Fitting a helical minibinder to a GAF domain-containing protein

A surface of leucine, isoleucine and aromatic rings, interspersed with charged and hydroxyl groups, poses a chemical problem: a binder must cover the nonpolar parts without depriving the polar ones of water or a partner. Such is the site on this GAF domain-containing protein from Candidatus Jettenia, whose sequence here may represent just one domain. All structures and outcomes below come from a structural model, so they are plausible predictions that no measurement has checked.

Target sequence: MSSISYEKKLYQRLKTLSDAFLLSSRDLDYKAVLRAATKHFKVFTEADASVLMLHDTKKNLTPVCSLGIPISKVRDTKLPSSTRLKNILAHPVLDVRYASFMNTPFIQNRKLIGLCAVFSTVPEKFDIFEHNKYENLFLTILASYIAASVENAILANSLQLIEHSKSEQKNSPDTIDNLAP

Starting minibinder: MAIKKMISKSEIKKAVKALLEFMEKFLKSGNKSIMPQIKEAIQIVLPEVGKYINNSEEKEKKEEK

Here is the predicted structure of the unmutated complex.
Amino acid sequence: MSSISYEKKLYQRLKTLSDAFLLSSRDLDYKAVLRAATKHFKVFTEADASVLMLHDTKKNLTPVCSLGIPISKVRDTKLPSSTRLKNILAHPVLDVRYASFMNTPFIQNRKLIGLCAVFSTVPEKFDIFEHNKYENLFLTILASYIAASVENAILANSLQLIEHSKSEQKNSPDTIDNLAP
Amino acid sequence: MAIKKMISKSEIKKAVKALLEFMEKFLKSGNKSIMPQIKEAIQIVLPEVGKYINNSEEKEKKEEK
């Protein structure tokens, strides 16, 4: 009689995935796509903070967006692309103040293009994503979809910058670190 | 009174199982062309789960019975 908790949890997971799928069907600008991706991971995992890191043209993963923590506290973090994926996934981007973290990789066409790091003051907050097959599957689907949306946003942003360089101005790559602390 | 299209718990479990198997097949194949089908399947299943939850809560909320 009171066994609808499974169905309510399932509903929440499906709703979050459904909302994430709207990300690419809206003509959002580059910064808005990155912020929405970072938010969807934070909300989905119920994290206290999230940091989106993208693989830049210098082959390093660097922070481009954060929620729940000012970007200025993470902006100097840099992970070389030569670092093995296993070590990237184990690297604590922020280990002060938080009791647990999880790095979720964004992989497109078998290439790592970025990751989202989430953090919580609750110990072992994210262990369910390793212990529960269905929770892992939901997280992986979310990551695959968001990775595609982020990759499309990166491509569109690159084309926009090329057009500006051809027409008038100094090339200044558009960065997403304008969140106020 | 015709109570058609009432979603049972068993039907929800079958639909969710099929969706999870489809998602798992997508992840193993890496075939991006399957993602729109996953999106559509979620959009079909999500409202049915919501209807089931609402019906169950209305039964539990029956006043003084």

The binder's first helix lies against target Leu10, Tyr134, Leu137, Phe138 and Ile141, while its second runs from target Phe21 past Leu14 and Tyr11 to Ile4. Substitutions always refer to the binder. Each mutant is made from, and compared with, the working design, meaning the best so far.

1. The substitution p.Val16Asn is predicted to strengthen binding. Valine touches target Leu10; asparagine keeps that contact, and its amide adds a hydrogen bond to target Tyr6. Binder Lys9 also bonds to the backbone of target Ser3, and binder Ile12 and Lys13 meet target Glu7 and Tyr6, although binder Val49 leaves Leu10. Closer engagement of the target's N-terminal end probably explains the gain. This mutant becomes the working design.

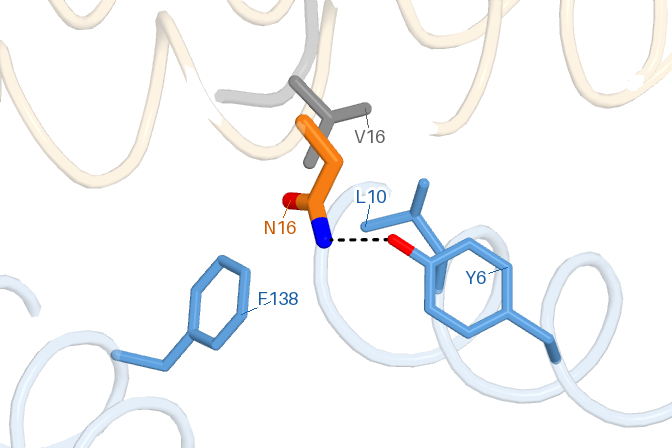
Binder p.Val16Asn, with the old side chain gray, the new one orange, and target Tyr6, Leu10 and Phe138 blue. These views use one predicted model apiece and draw its polar contacts as dashes; the text counts only contacts that most of the models share.

2. With p.Ile38Leu + p.Leu46Ile + p.Ile53Lys, predicted binding is far weaker, and the model cannot place the binder reliably. In the working design, Ile38 grazes target Ile141, Leu46 lies against target Tyr11, Leu14 and Lys15, and Ile53 covers target Glu7, Lys8 and Tyr11. Rebranching the leucine or putting a positive charge beside Lys8 could each disturb the second helix.

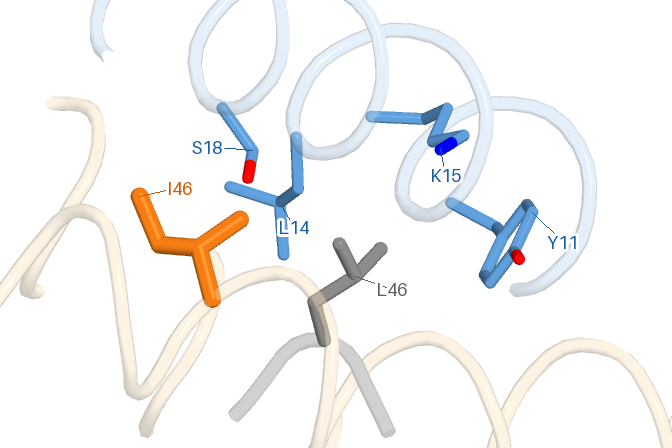
Binder p.Leu46Ile, laid onto the earlier design's pose, with target Tyr11, Leu14, Lys15 and Ser18.

3. The mutant p.Lys13Trp + p.Asn16Leu + p.Lys39Tyr + p.Ile53His is much less likely to bind, by the model. No trustworthy arrangement emerges. Leucine cannot make Asn16's hydrogen bond to target Tyr6, and rigid rings replace the side chains that met target Tyr6, Phe21 and Tyr11. Their separate effects are unknown.

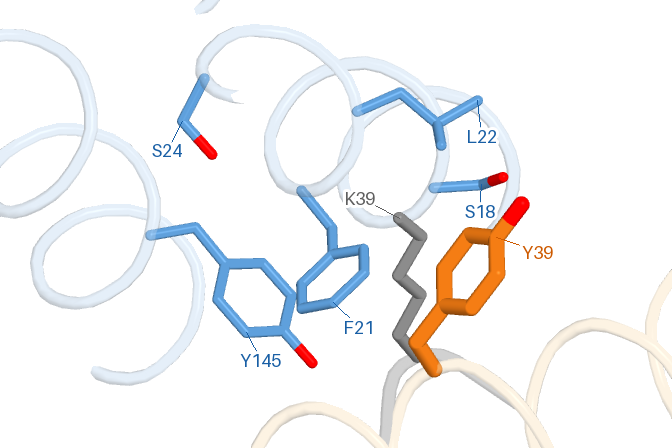
Binder p.Lys39Tyr near target Ser18, Phe21, Leu22 and Tyr145.

4. Under p.Asn16Tyr + p.Glu24Ile + p.Phe26Tyr + p.Ile53Trp, the modelled interface deteriorates severely, leaving the binder's position uncertain. Isoleucine cannot replace Glu24's salt bridge to target Lys133, and position 26 acquires a hydroxyl where it faced nonpolar target Ile141. The large rings at 16 and 53 may also crowd the surface.

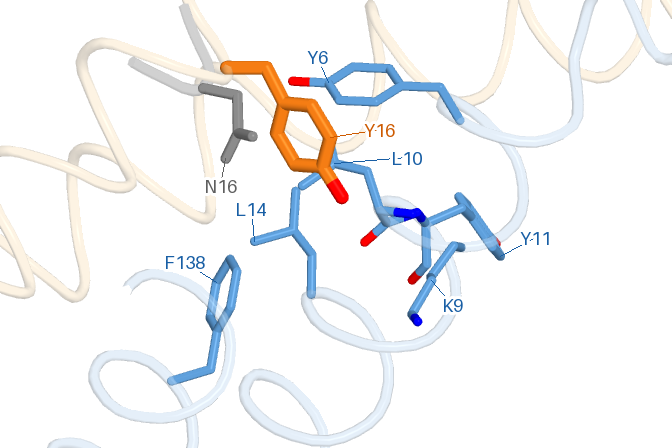
Binder p.Asn16Tyr, laid onto the earlier design's pose, with target Tyr6, Leu10, Tyr11 and Phe138.

5. Combining p.Lys9His + p.Leu20Trp + p.Val49Asn is predicted to weaken binding greatly, and gives no dependable complex. Leu20 sat against target Tyr134, Leu137 and Phe138, where tryptophan may be too big. Histidine shortens the side chain that reached target Ser3 and Glu7, and asparagine puts an amide where valine covered target Tyr11.

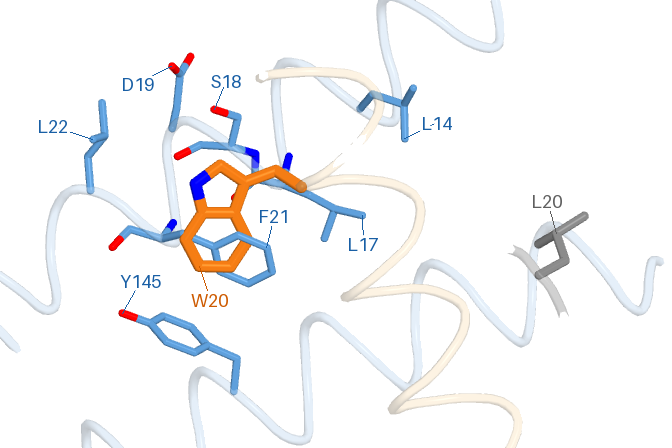
Binder p.Leu20Trp, laid onto the earlier design's pose, with target Leu14, Leu17, Phe21 and Tyr145.

6. For p.Asn16Val + p.Leu20Ala + p.Lys65Gln, the modelled interface improves. The restored valine gives up the bond to target Tyr6 but touches both Leu10 and Tyr134, while Ala20 keeps only Tyr134 of leucine's partners. Binder Val49 regains target Leu10, whereas binder Ile12, Lys13 and Met35 lose contacts. Position 65 has no lasting partner, so the likeliest reading is that a smaller residue at 20 lets the helices settle better. All three substitutions enter the working design.

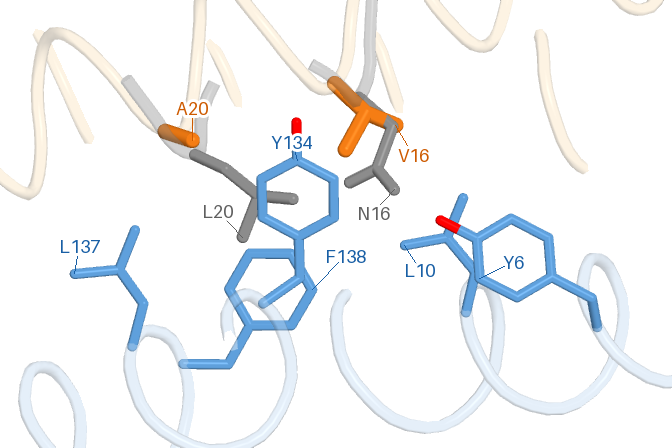
Binder p.Asn16Val and p.Leu20Ala with target Tyr6, Leu10, Tyr134, Leu137 and Phe138.

7. Predicted binding is far weaker for p.Ile12Val + p.Ile42Leu + p.Leu46Thr + p.Glu60Ala. Position 42 trades target Phe21 for Ser18, Ala60 cannot make glutamate's hydrogen bond to target Ser3, and position 12 loses its faint hold. Thr46 keeps leucine's neighbours but offers them less hydrocarbon. Binder Val49 and Glu57 also shed contacts, suggesting that the second helix has loosened.

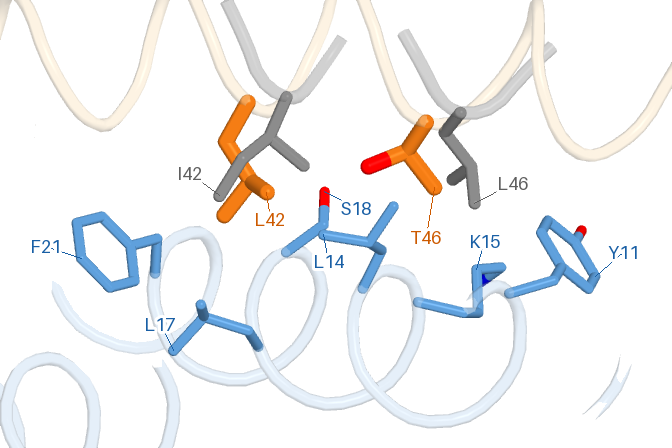
Binder p.Ile42Leu and p.Leu46Thr with target Tyr11, Leu14, Lys15, Leu17, Ser18 and Phe21.

8. The set p.Ala20Ile + p.Ile53Phe + p.Ser56Val + p.Glu60Phe makes the binder much less likely to bind, by the model, which finds no convincing placement. Bulk returns beside target Tyr134 and grows near target Tyr11 and Ile4, while the glutamate that bonded to target Ser3 disappears. Added hydrophobicity may be of little use without room for it.

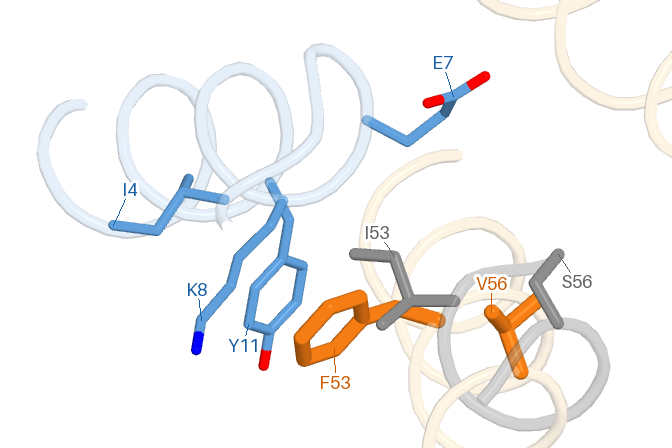
Binder p.Ile53Phe and p.Ser56Val with target Ile4, Glu7, Lys8 and Tyr11.

9. With p.Ile7Val + p.Lys9Arg + p.Ile42Thr + p.Tyr52Phe, predicted binding is stronger. Lys9 only brushed target Ser3 and Glu7, but arginine's broad guanidinium group bonds to the Ser3 backbone and forms a salt bridge with Glu7. Phe52 adds target Ile4 to its contact with Glu7. Thr42 releases target Leu14 and Leu17, keeps Phe21 and meets Ser18, a plausible neighbour for a small polar residue. Binder Met35 and Ile38 gain target Tyr145 and Ile141 respectively, while position 7 stays unengaged. No substitution can claim the credit alone, and all four pass into the working design.

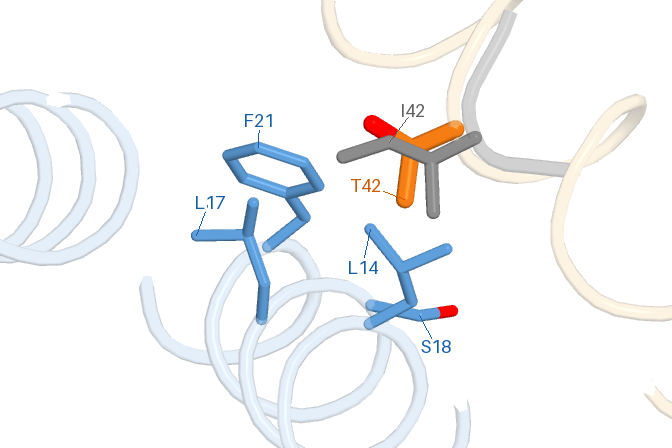
Binder p.Ile42Thr with target Leu14, Leu17, Ser18 and Phe21.

10. Introducing p.Asn31Ser + p.Lys32Glu + p.Met35Leu is predicted to weaken binding. Positions 31 and 32 have no regular target partner before or after. Met35 spans target Phe21 and Tyr145, whereas leucine only skims Tyr145, perhaps because it is shorter and less flexible.

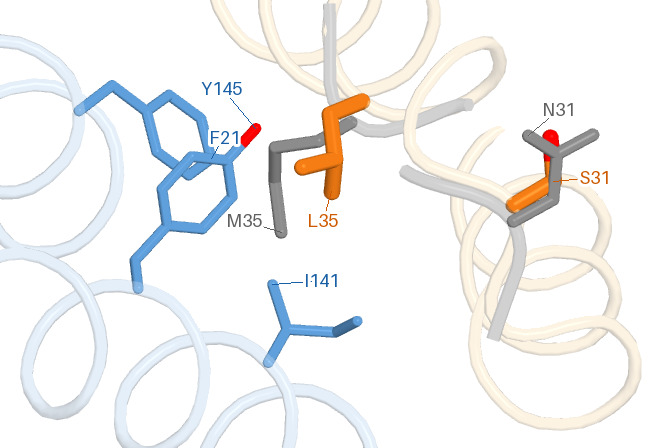
Binder p.Met35Leu and p.Asn31Ser with target Phe21, Ile141 and Tyr145.

11. The modelled interface deteriorates sharply with p.Met23Trp + p.Leu46Tyr + p.Ile53Asn + p.Glu57Tyr, and no pose can be trusted. Rings may overfill the spaces that Met23 occupied against target Leu137, Phe138 and Ile141, and Leu46 against target Tyr11 and Leu14. Position 53 also turns polar, and Glu57's salt bridge to target Lys8 is no longer possible.

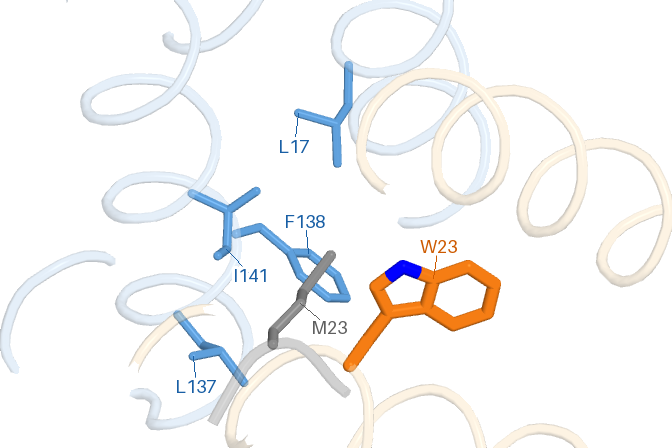
Binder p.Met23Trp, laid onto the earlier design's pose, with target Leu17, Leu137, Phe138 and Ile141.

12. The mutant p.Lys4Glu + p.Met35Leu + p.Lys59Leu is less likely to bind, by the model. Positions 4 and 59 remain clear of the target, and Leu35 touches target Tyr145 but again misses Phe21. Binder Phe26 gains target Ser144, while binder Thr42 and Gln43 let go of target Ser18. Together with mutant 10, this suggests that methionine's reach matters, although the substitution is never tested alone.

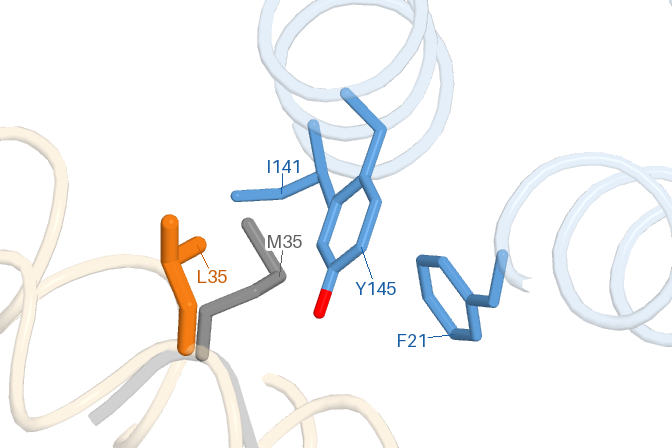
Binder p.Met35Leu with target Phe21, Ile141 and Tyr145.

13. For p.Thr42Ser + p.Val49Ser + p.Glu57Met, predicted binding is much weaker, with no reliable docking. The serines strip away carbon that lay against target Phe21 and against target Leu10 and Tyr11, and methionine cannot pair with the charge of target Lys8. The second helix probably loses support along its length.

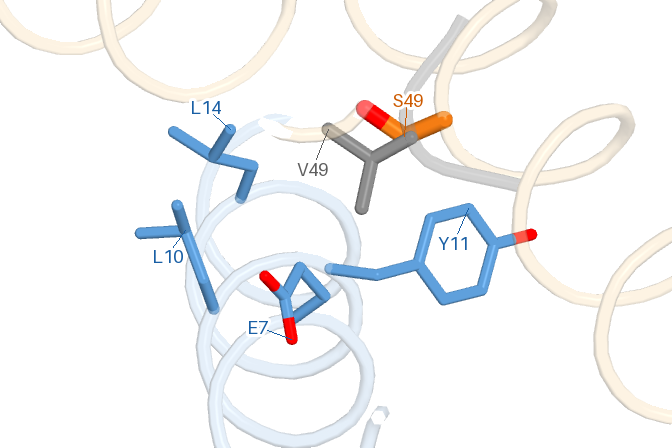
Binder p.Val49Ser with target Glu7, Leu10, Tyr11 and Leu14.

14. Together, p.Arg9Lys + p.Thr42Glu + p.Val49Pro + p.Glu57Lys are predicted to weaken binding drastically, and the complex is unresolved. Proline tends to break helices, and here it replaces the valine facing target Leu10 and Tyr11. Lys57 could repel target Lys8, Glu42 brings charge to the position beside target Phe21, and the arginine that held target Ser3 and Glu7 is gone.

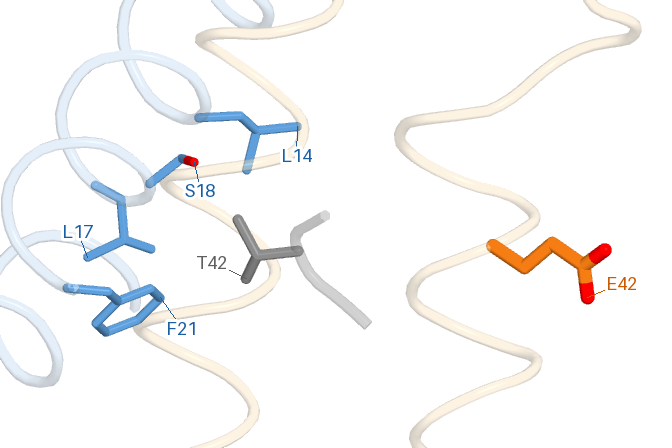
Binder p.Thr42Glu, laid onto the earlier design's pose, with target Leu14, Leu17, Ser18 and Phe21.

15. With p.Ile53Trp + p.Glu57Ser + p.Glu60Leu, the binder is far less likely to bind, by the model, and its placement is doubtful. The glutamates that paired with target Lys8 and Ser3 are both removed. Tryptophan may also fit poorly where isoleucine nestled among target Ile4, Glu7, Lys8 and Tyr11.

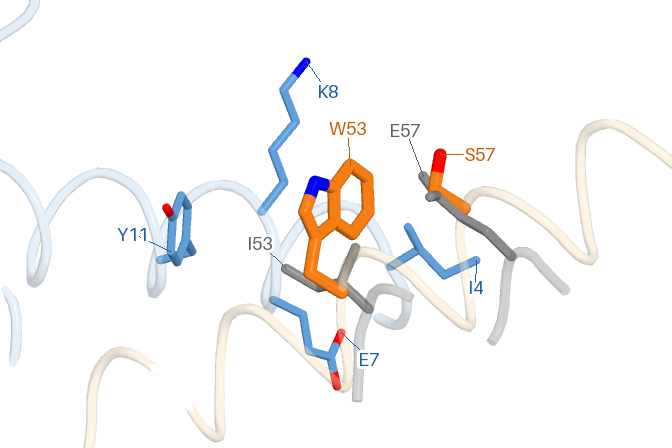
Binder p.Ile53Trp and p.Glu57Ser with target Ile4, Glu7, Lys8 and Tyr11.

16. The combination p.Leu27Phe + p.Thr42Val + p.Leu46Val + p.Pro47Asp makes the modelled interface deteriorate greatly. The substituted positions offer little explanation: 27, 42 and 46 keep their partners, and 47 still has none. Elsewhere, binder Phe26 and Ile38 lose target Ile141 and binder Val49 loses target Leu10, so the altered shapes may shift both helices.

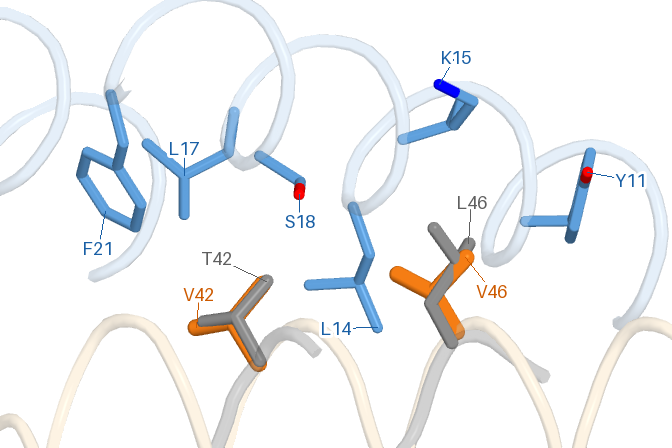
Binder p.Leu46Val and p.Thr42Val with target Tyr11, Leu14, Lys15, Leu17, Ser18 and Phe21.

17. Predicted binding is far weaker with p.Glu24Arg + p.Ile38Val + p.Phe52Tyr. Arg24 still touches target Leu137, but puts a positive charge beside target Lys133 in place of a salt bridge, which is probably costly. The shorter Val38 scarcely reaches target Phe21 and Ile141, Tyr52 loses target Ile4, and binder Arg9 no longer bonds to target Ser3.

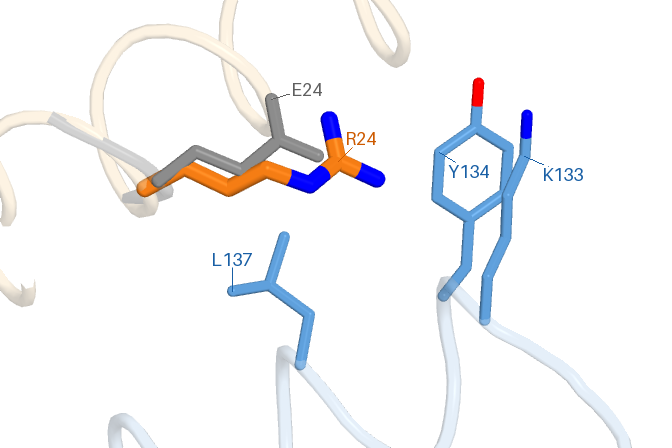
Binder p.Glu24Arg with target Lys133, Tyr134 and Leu137.

18. The mutant p.Glu24Gly + p.Phe26Val + p.Lys39Ala is predicted to weaken binding substantially. Glycine forfeits the salt bridge to target Lys133, hardly meets Leu137 and may destabilize the helix. Val26 falls short of target Ile141. Ala39 still touches target Phe21, but binder Thr42 slips away from target Ser18.

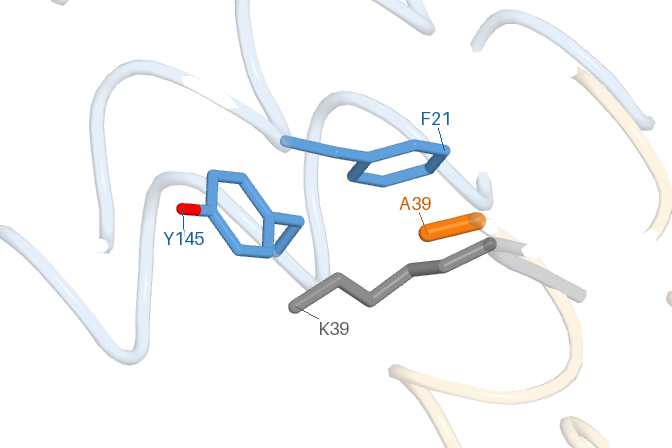
Binder p.Lys39Ala with target Phe21 and Tyr145.

Mutant 9 is the best design overall, with a confidently modelled interface and predicted binding far stronger than at the start. It carries p.Ile7Val + p.Lys9Arg + p.Leu20Ala + p.Ile42Thr + p.Tyr52Phe + p.Lys65Gln, and position 16 is valine again.

Final minibinder: MAIKKMVSRSEIKKAVKALAEFMEKFLKSGNKSIMPQIKEATQIVLPEVGKFINNSEEKEKKEEQ

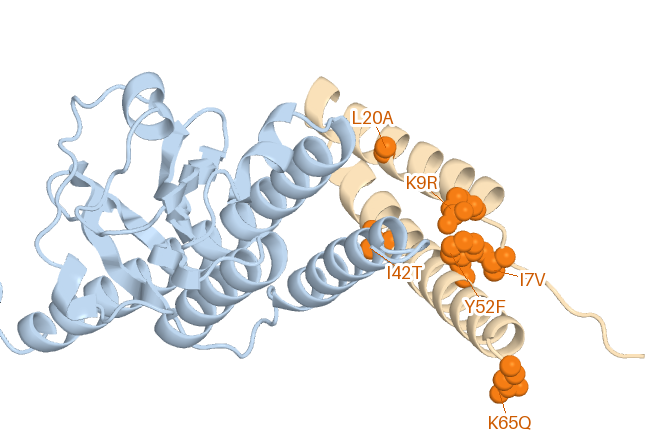
The final complex, with the target pale blue, the binder pale orange, and side chains that differ from the start as orange spheres.

Because most substitutions come in groups, the lessons for single positions are inferences. The predictions favor a nonpolar face of closely matched size. On the binder's first helix, Val16 and a small Ala20 meet target Tyr134, while Met23, Phe26 and Leu27 surround target Ile141. On the second, a long, flexible Met35 spans target Phe21 and Tyr145, with Ile38 and a compact Thr42 also against Phe21. Aliphatic Leu46, Val49 and Ile53 cover target Tyr11 and its neighbours, and Phe52 reaches target Ile4.

Around that face, the predictions favor complementary polar partners: binder Arg9 for target Glu7 and the Ser3 backbone, Glu24 for target Lys133, Gln43 for target Ser18, Glu57 for target Lys8, and Glu60 for target Ser3. They argue against large rings at binder positions 20, 23, 46 and 53, polar residues or proline at 49, shorter side chains at 26, 35, 38 and 46, and positive charge opposite the target's Lys8 and Lys133.